An arginine on a helix of the target, met by an aspartate, a glutamate and a tyrosine from the starting binder, was the most distinctive residue of this site. The target was a 4'-phosphopantetheinyl transferase superfamily protein from Propioniciclava tarda, and the binder was a helical miniprotein of 63 residues.

Target sequence: MDHGPNARGRRWPSGSQRLSRVFELNGVAQRGYEGLPFRLGVSQGPEVGPGSPWPWPSGVPTDLKIGHEPQGRPLFVDRPDLHLSLSHTAGAVAVAVGDRPLGVDVERVGRHDPRIVARLFSAREQAYLDADPTLTEQRFAELWTRKEAHAKRSGAGGRELVRGIDVLDADATVTLLVDGFALSVCY

Starting binder: MTEEEVDLFIMLRQIKVYTGGNKEKFEKFAEKFLKLYSKMTPEEREKLYREGVDEFVKKNILN

Folding the sequences together gives this model.
Amino acid sequence: MDHGPNARGRRWPSGSQRLSRVFELNGVAQRGYEGLPFRLGVSQGPEVGPGSPWPWPSGVPTDLKIGHEPQGRPLFVDRPDLHLSLSHTAGAVAVAVGDRPLGVDVERVGRHDPRIVARLFSAREQAYLDADPTLTEQRFAELWTRKEAHAKRSGAGGRELVRGIDVLDADATVTLLVDGFALSVCY
Amino acid sequence: MTEEEVDLFIMLRQIKVYTGGNKEKFEKFAEKFLKLYSKMTPEEREKLYREGVDEFVKKNILN
């Protein structure tokens, strides 16, 4: 059962069932994400990057037309009830699709700049980064991707990023570590 | 990085977020932004940083 609108008129079966494949990594369904209200596809590998095919997750209609807002934000032209967010970096690309506005961001673990932290991170977030020096780069990427995903979801994009919103325990946010990358979805 | 370089980096990330990560739009907007930014006073740059760059990009760059 994969077709588009049902009697509620636009999306996955409403109200009762979710497909068991919510998150796919390199085409392989990952367990433990079946209750989330979005589908996520990720390709990761040394040759992956900008220009790689988008890893469309199973269950997303394949005939959707993709357009962009004037500033570049992607949208489905004929399905305003479906929302998407796209992200890519050297080594990873990600697609999130849902029935509400959402944002995805993926970044490589391995960069940390204390001045960025001082400028954008809350005291709680800074304490989280400082709690274990062996995890600083990983935790920076986790928090950074959460901030960027949150900003992408909001539609007021860049403004949300500069507000310094504390994302450590933000609602409706999932963060994953994927072989040297952090990935966050704000839904 | 200097404090000004950090702020510029963050503002460029804001532009990337604003474009939804669209590579061509980001590169075009970043190029125009840097040209305009280079002509700003330090006070104008700090104000822009605090307010966020979205409205500036919409008014002065998006076309």

Every structure and change in binding described here was computed, not measured. Each round made replacements in the baseline, the best binder up to that point.

## Round 1: Lys16, Thr19 and Leu62

With p.Lys16Gln + p.Thr19Arg + p.Leu62Val, the binder's predicted hold on the target loosened sharply. Lys16 had no steady partner, but Thr19 had formed a backbone hydrogen bond with target Arg73, and Leu62 had rested on target Pro70 and Gln71. The variant could not be placed reliably. An arginine beside Arg73 may have been repelled, though no replacement was tested alone.

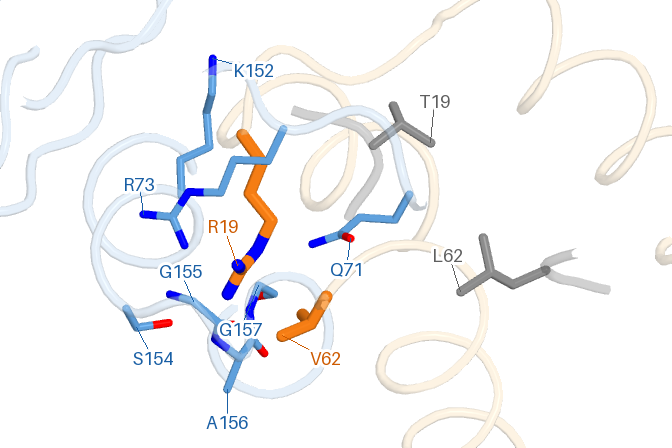
Close-up of p.Thr19Arg + p.Leu62Val on the baseline pose near target Gln71, Arg73 and Lys152, with old side chains gray, new ones orange and target residues blue. Dashes in these pictures mark polar contacts in a single prediction; some don't hold up in repeat predictions, and the text doesn't count them.

## Round 2: Gln14

The p.Gln14Met variant seemed, in the prediction, to bind more strongly than the baseline. In the first helix, Gln14 had lain against target Gly158, Leu161 and Val162. Methionine kept Gly158 and Val162, and binder Lys23 newly touched target Pro50. A flexible, nonpolar side chain probably suited this greasy patch better than an amide. Met14 was carried forward.

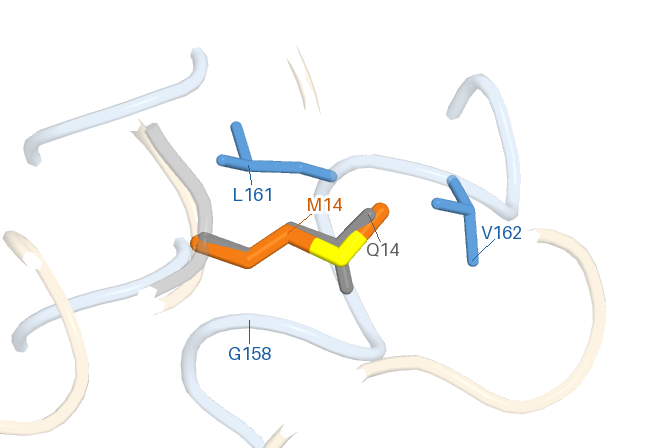
Close-up of p.Gln14Met with target Gly158, Leu161 and Val162.

## Round 3: Val17, Tyr18 and Tyr49

For p.Val17Ile + p.Tyr18Phe + p.Tyr49Phe, the computed verdict was neutral. Isoleucine kept valine's contacts with target Ala151, Lys152 and Gly157 and also reached Glu148 and Leu161. Both phenylalanines retained the tyrosines' packing, at 18 on target Gln71 and at 49 on Arg119 and Val162. The wider contact brought no net benefit, and the baseline stood.

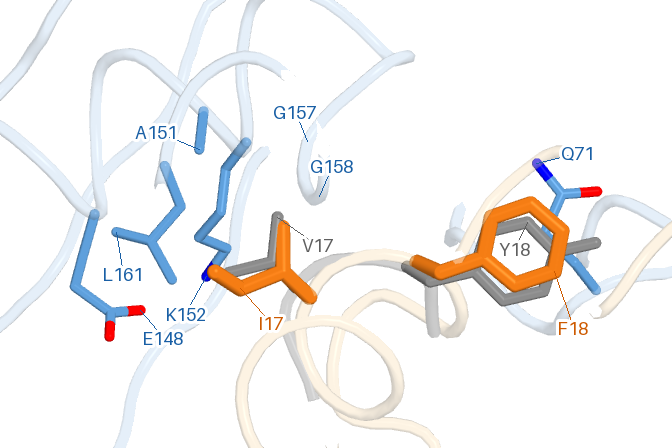
Close-up of p.Val17Ile + p.Tyr18Phe with target Gln71, Glu148, Ala151 and Lys152.

## Round 4: Val6 and Val17

The p.Val6Trp + p.Val17Glu variant was expected to bind far less avidly than the baseline. Val6 had packed against target Arg115 and Ile116, and Val17 against the patch around Ala151. No dependable pose emerged. Tryptophan may have been too bulky, or glutamate costly to bury near target Glu148.

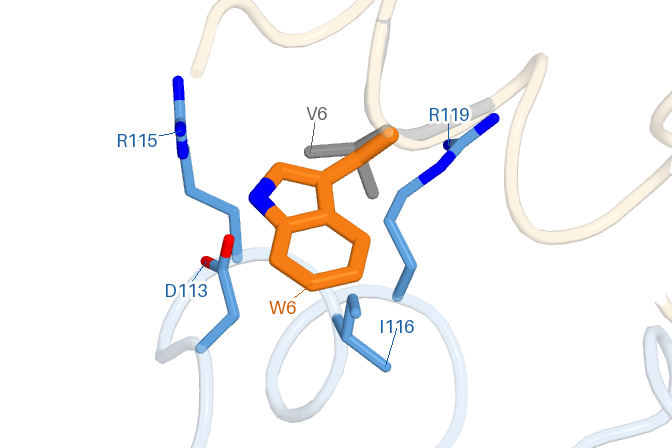
Close-up of p.Val6Trp on the baseline pose, with target Arg115, Ile116 and Arg119.

## Round 5: Tyr18 and Thr19

With p.Tyr18Lys + p.Thr19Ser, the modelled hold weakened greatly. The binder's position became uncertain. Lysine removed the ring that had lain on target Gln71. Serine could in principle keep the backbone bond to target Arg73, but threonine's branch may have helped to shape the end of the helix.

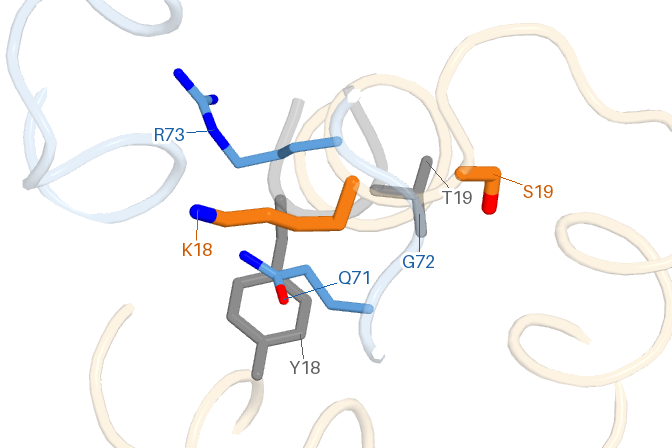
Close-up of p.Tyr18Lys + p.Thr19Ser on the baseline pose, with target Gln71, Gly72 and Arg73.

## Round 6: Met14 and Thr19

It appeared that p.Met14Leu + p.Thr19Ser would bind far less strongly than the baseline, according to the prediction. Again there was no trustworthy pose. Branched leucine may have fitted target Gly158 and Val162 less well than methionine. Ser19 was shared with the previous round, which made it a suspect without isolating it.

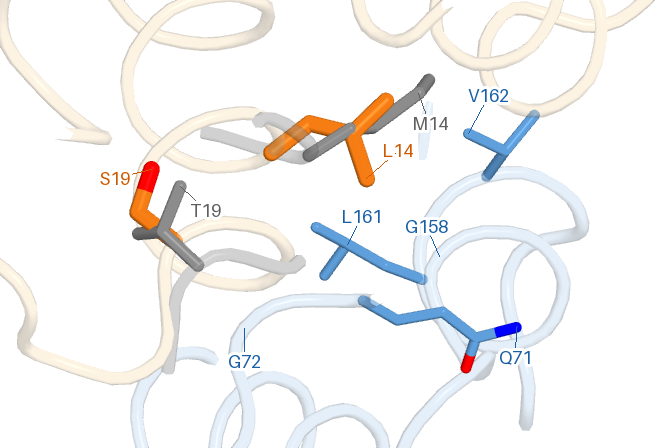
Close-up of p.Met14Leu + p.Thr19Ser with target Gln71, Gly158 and Val162.

## Round 7: Gly20

For p.Gly20Leu, the computed verdict was a large loss. Gly20, in the loop after the first helix, had only grazed target Arg73, Pro74, Leu86 and Lys152, yet this single replacement left no convincing complex. The loop probably needed either glycine's small size or its access to unusual backbone angles.

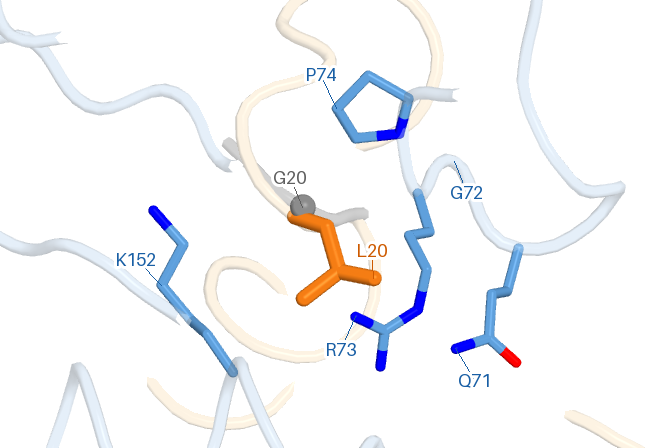
Close-up of p.Gly20Leu with target Arg73, Pro74 and Lys152.

## Round 8: Tyr49, Glu51 and Asp54

The p.Tyr49Arg + p.Glu51Met + p.Asp54Pro variant was predicted to bind less avidly than the baseline. Arg49 lost tyrosine's packing on target Arg119 and Val162, and Met51 made no steady contact. Pro54 touched target Gly157 but gave up aspartate's hydrogen bond to the Gly158 backbone. The salt bridge from binder Glu46 to Arg119 also vanished, perhaps disturbed by the added positive charge.

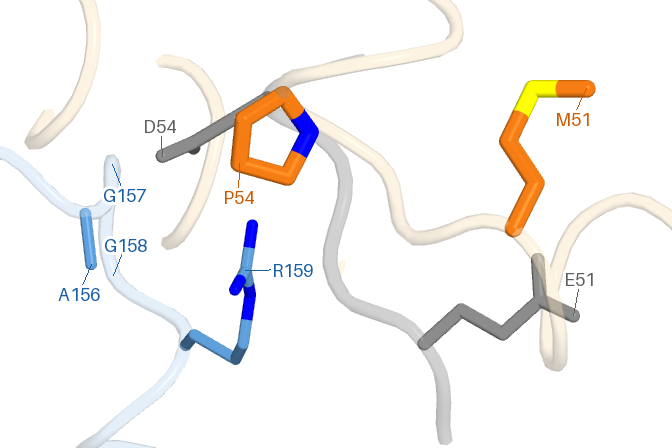
Close-up of p.Glu51Met + p.Asp54Pro with target Gly157, Gly158 and Arg159.

## Round 9: Asp7, Gly20 and Glu46

With p.Asp7Asn + p.Gly20Pro + p.Glu46Pro, the predicted hold became much looser. Asp7 and Glu46 had both formed salt bridges with target Arg119, and the variant, which had no reliable pose, lacked both charges. Prolines could also have distorted the loop and third helix, so the cause remained open.

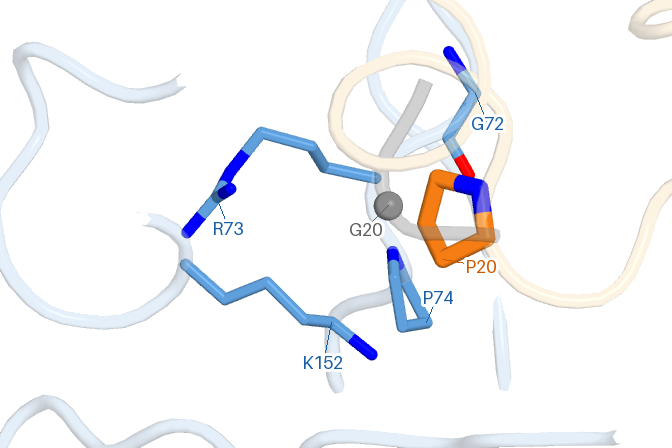
Close-up of p.Gly20Pro on the baseline pose, with target Arg73, Pro74 and Lys152.

## Round 10: Asn22, Tyr49 and Glu51

The p.Asn22Gln + p.Tyr49Ala + p.Glu51Asp variant seemed, as modelled, to bind far less strongly than the baseline. Gln22 traded asparagine's contact with target Gly72 for a hydrogen bond to His68, while Ala49 and Asp51 had no steady partners. Binder Glu3 gained a salt bridge to target Arg119, but Thr19 lost its bond to Arg73. The new polar links apparently could not offset that loss and the missing ring.

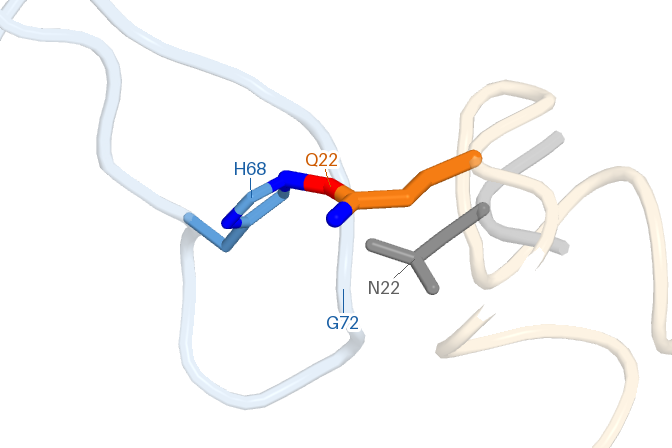
Close-up of p.Asn22Gln with target His68 and Gly72.

## Round 11: Met1 and Val17

For p.Met1Tyr + p.Val17Asp, the predicted verdict was a heavy loss. Met1 had touched target Asp113 and bonded through its backbone to Arg115. No firm pose was found. As in round 4, an acid had replaced the valine facing target Ala151, suggesting that charge was unwelcome there, although neither acid was tested alone.

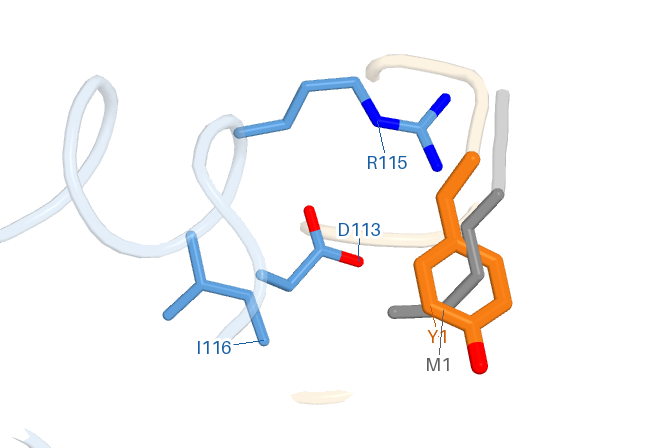
Close-up of p.Met1Tyr on the baseline pose, with target Asp113, Arg115 and Ile116.

## Round 12: Phe29

The p.Phe29Ser variant was expected to bind about as well as the baseline. Serine lost the ring's contact with target Gln71, while binder Thr19 began to pack there. The ring in the second helix thus seemed dispensable, perhaps because other residues covered Gln71. Phe29 was nevertheless retained.

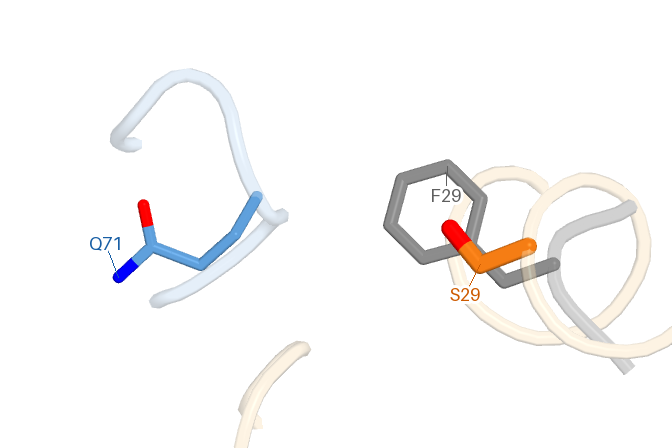
Close-up of p.Phe29Ser with target Gln71.

## Round 13: Val17, Gly21 and Arg50

With p.Val17Ile + p.Gly21Asp + p.Arg50Glu, the computed hold tightened. Gly21 had merely brushed target His88. Aspartate packed on target Ser87, hydrogen-bonded with His88 and formed a salt bridge with Lys152. Ile17 added target Glu148 to valine's contacts, and Glu50 had no steady partner. The new polar network was the likeliest explanation, though it was not isolated. All three replacements entered the baseline.

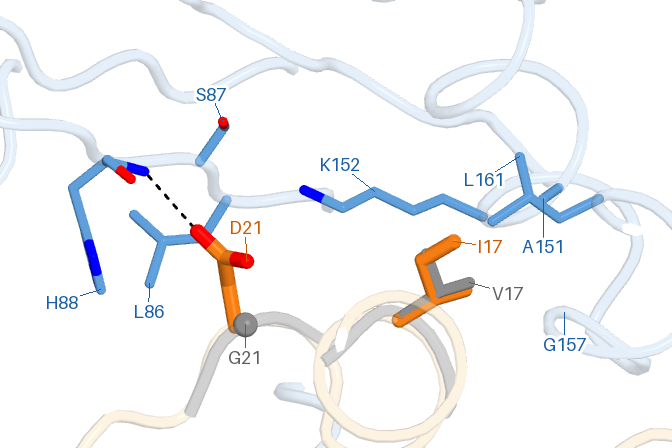
Close-up of p.Val17Ile + p.Gly21Asp with target Ser87, His88, Ala151 and Lys152.

## Round 14: Arg13, Asp21 and Asp54

The p.Arg13Met + p.Asp21Lys + p.Asp54Ser variant appeared in the prediction to bind far less strongly than the baseline. Arg13 had bridged target Glu107 and Glu148 and lain against Trp144. The binder now took a different pose, with Met13 on target Trp54, Trp56, Leu86 and Val95. Lys21 lost the His88 and Lys152 links, and Ser54 left Gly158 for target Glu24. Complementary charges had probably specified the original orientation.

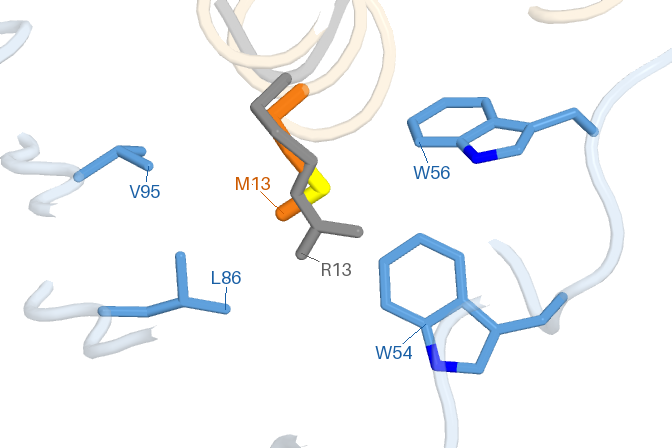
Close-up of p.Arg13Met with target Trp54, Trp56, Leu86 and Val95, the baseline binder superposed on the variant's pose.

## Round 15: Ile10, Gly20 and Asn22

For p.Ile10Ser + p.Gly20Met + p.Asn22Arg, the modelled verdict was a large loss. The binder could not be positioned with confidence. Serine removed the nonpolar bulk facing target Arg119 and Leu120, and arginine displaced the asparagine beside target Gly72. Given round 7, filling position 20 might have sufficed.

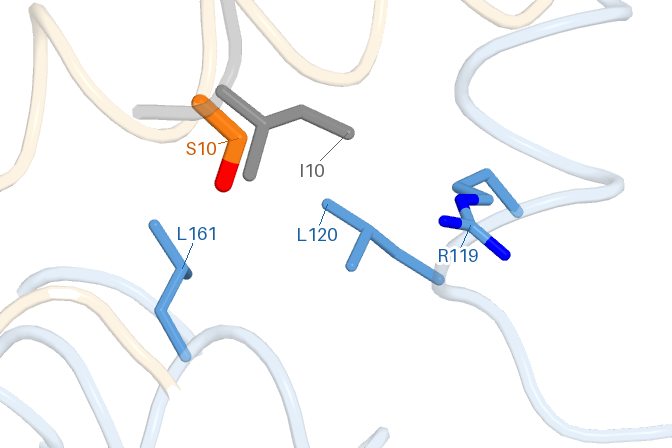
Close-up of p.Ile10Ser on the baseline pose, with target Arg119, Leu120 and Leu161.

## Round 16: Tyr18 and Tyr49

The p.Tyr18Phe + p.Tyr49Phe variant was predicted to bind more avidly than the baseline. Phe18 stayed on target Gln71, and Phe49 stayed on Arg119 and Val162 despite losing tyrosine's hydrogen bond to Arg119. The contacts did not explain the gain. The same pair had been part of the neutral round 3, before Asp21 and Glu50 were present, so its value may have depended on context. Both were kept.

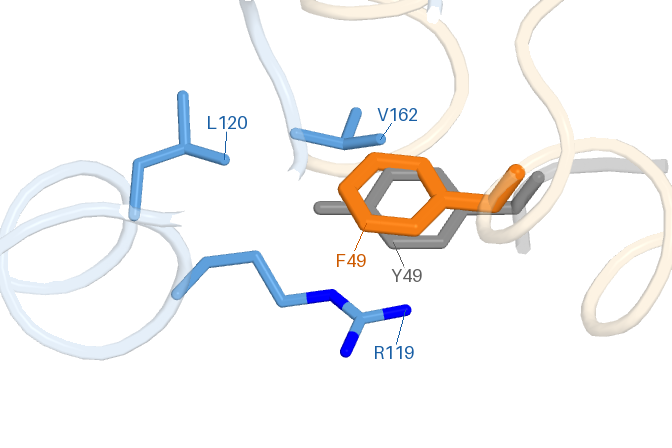
Close-up of p.Tyr49Phe with target Arg119, Leu120 and Val162.

## Round 17: Ile10 and Arg13

With p.Ile10Leu + p.Arg13Val, the expected hold slackened severely. No credible pose remained. Leucine preserved the nonpolar character facing target Leu120, if not the shape, but valine could not pair with target Glu107 and Glu148. As in round 14, removal of the arginine was a plausible cause.

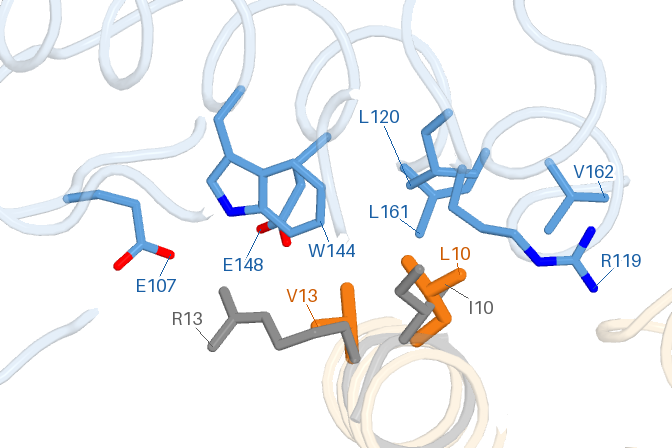
Close-up of p.Ile10Leu + p.Arg13Val on the baseline pose, with target Glu107, Leu120, Trp144 and Glu148.

## The design and its site

The best design came from round 16 and carried p.Gln14Met + p.Val17Ile + p.Tyr18Phe + p.Gly21Asp + p.Tyr49Phe + p.Arg50Glu. It was predicted to bind far better than the starting binder, with a confidently modelled interface.

Final binder: MTEEEVDLFIMLRMIKIFTGDNKEKFEKFAEKFLKLYSKMTPEEREKLFEEGVDEFVKKNILN

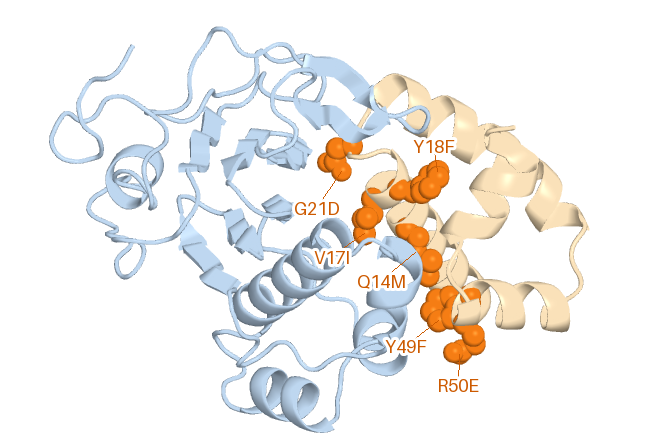
The final complex, with the target pale blue, the binder pale orange and side chains that differ from the start as orange spheres.

The predictions favored a first helix that laid nonpolar side chains along the target: Val6 by Ile116, Ile10 by Leu120, Met14 by Val162, Ile17 by Ala151 and Phe18 by Gln71. Around it they favored matched charges, with binder Arg13 meeting target Glu107 and Glu148, binder Asp7 and Glu46 meeting target Arg119, and binder Asp21 meeting target Lys152 and His88. A ring at binder position 49 covered target Arg119 and Val162, whereas the ring at 29 was optional.

The clearest thing to avoid was a bulky replacement for binder Gly20. On the less direct evidence of combined replacements, the predictions also disfavored acids at 17, replacing Thr19, and losing the arginine at 13 or the ring at 49.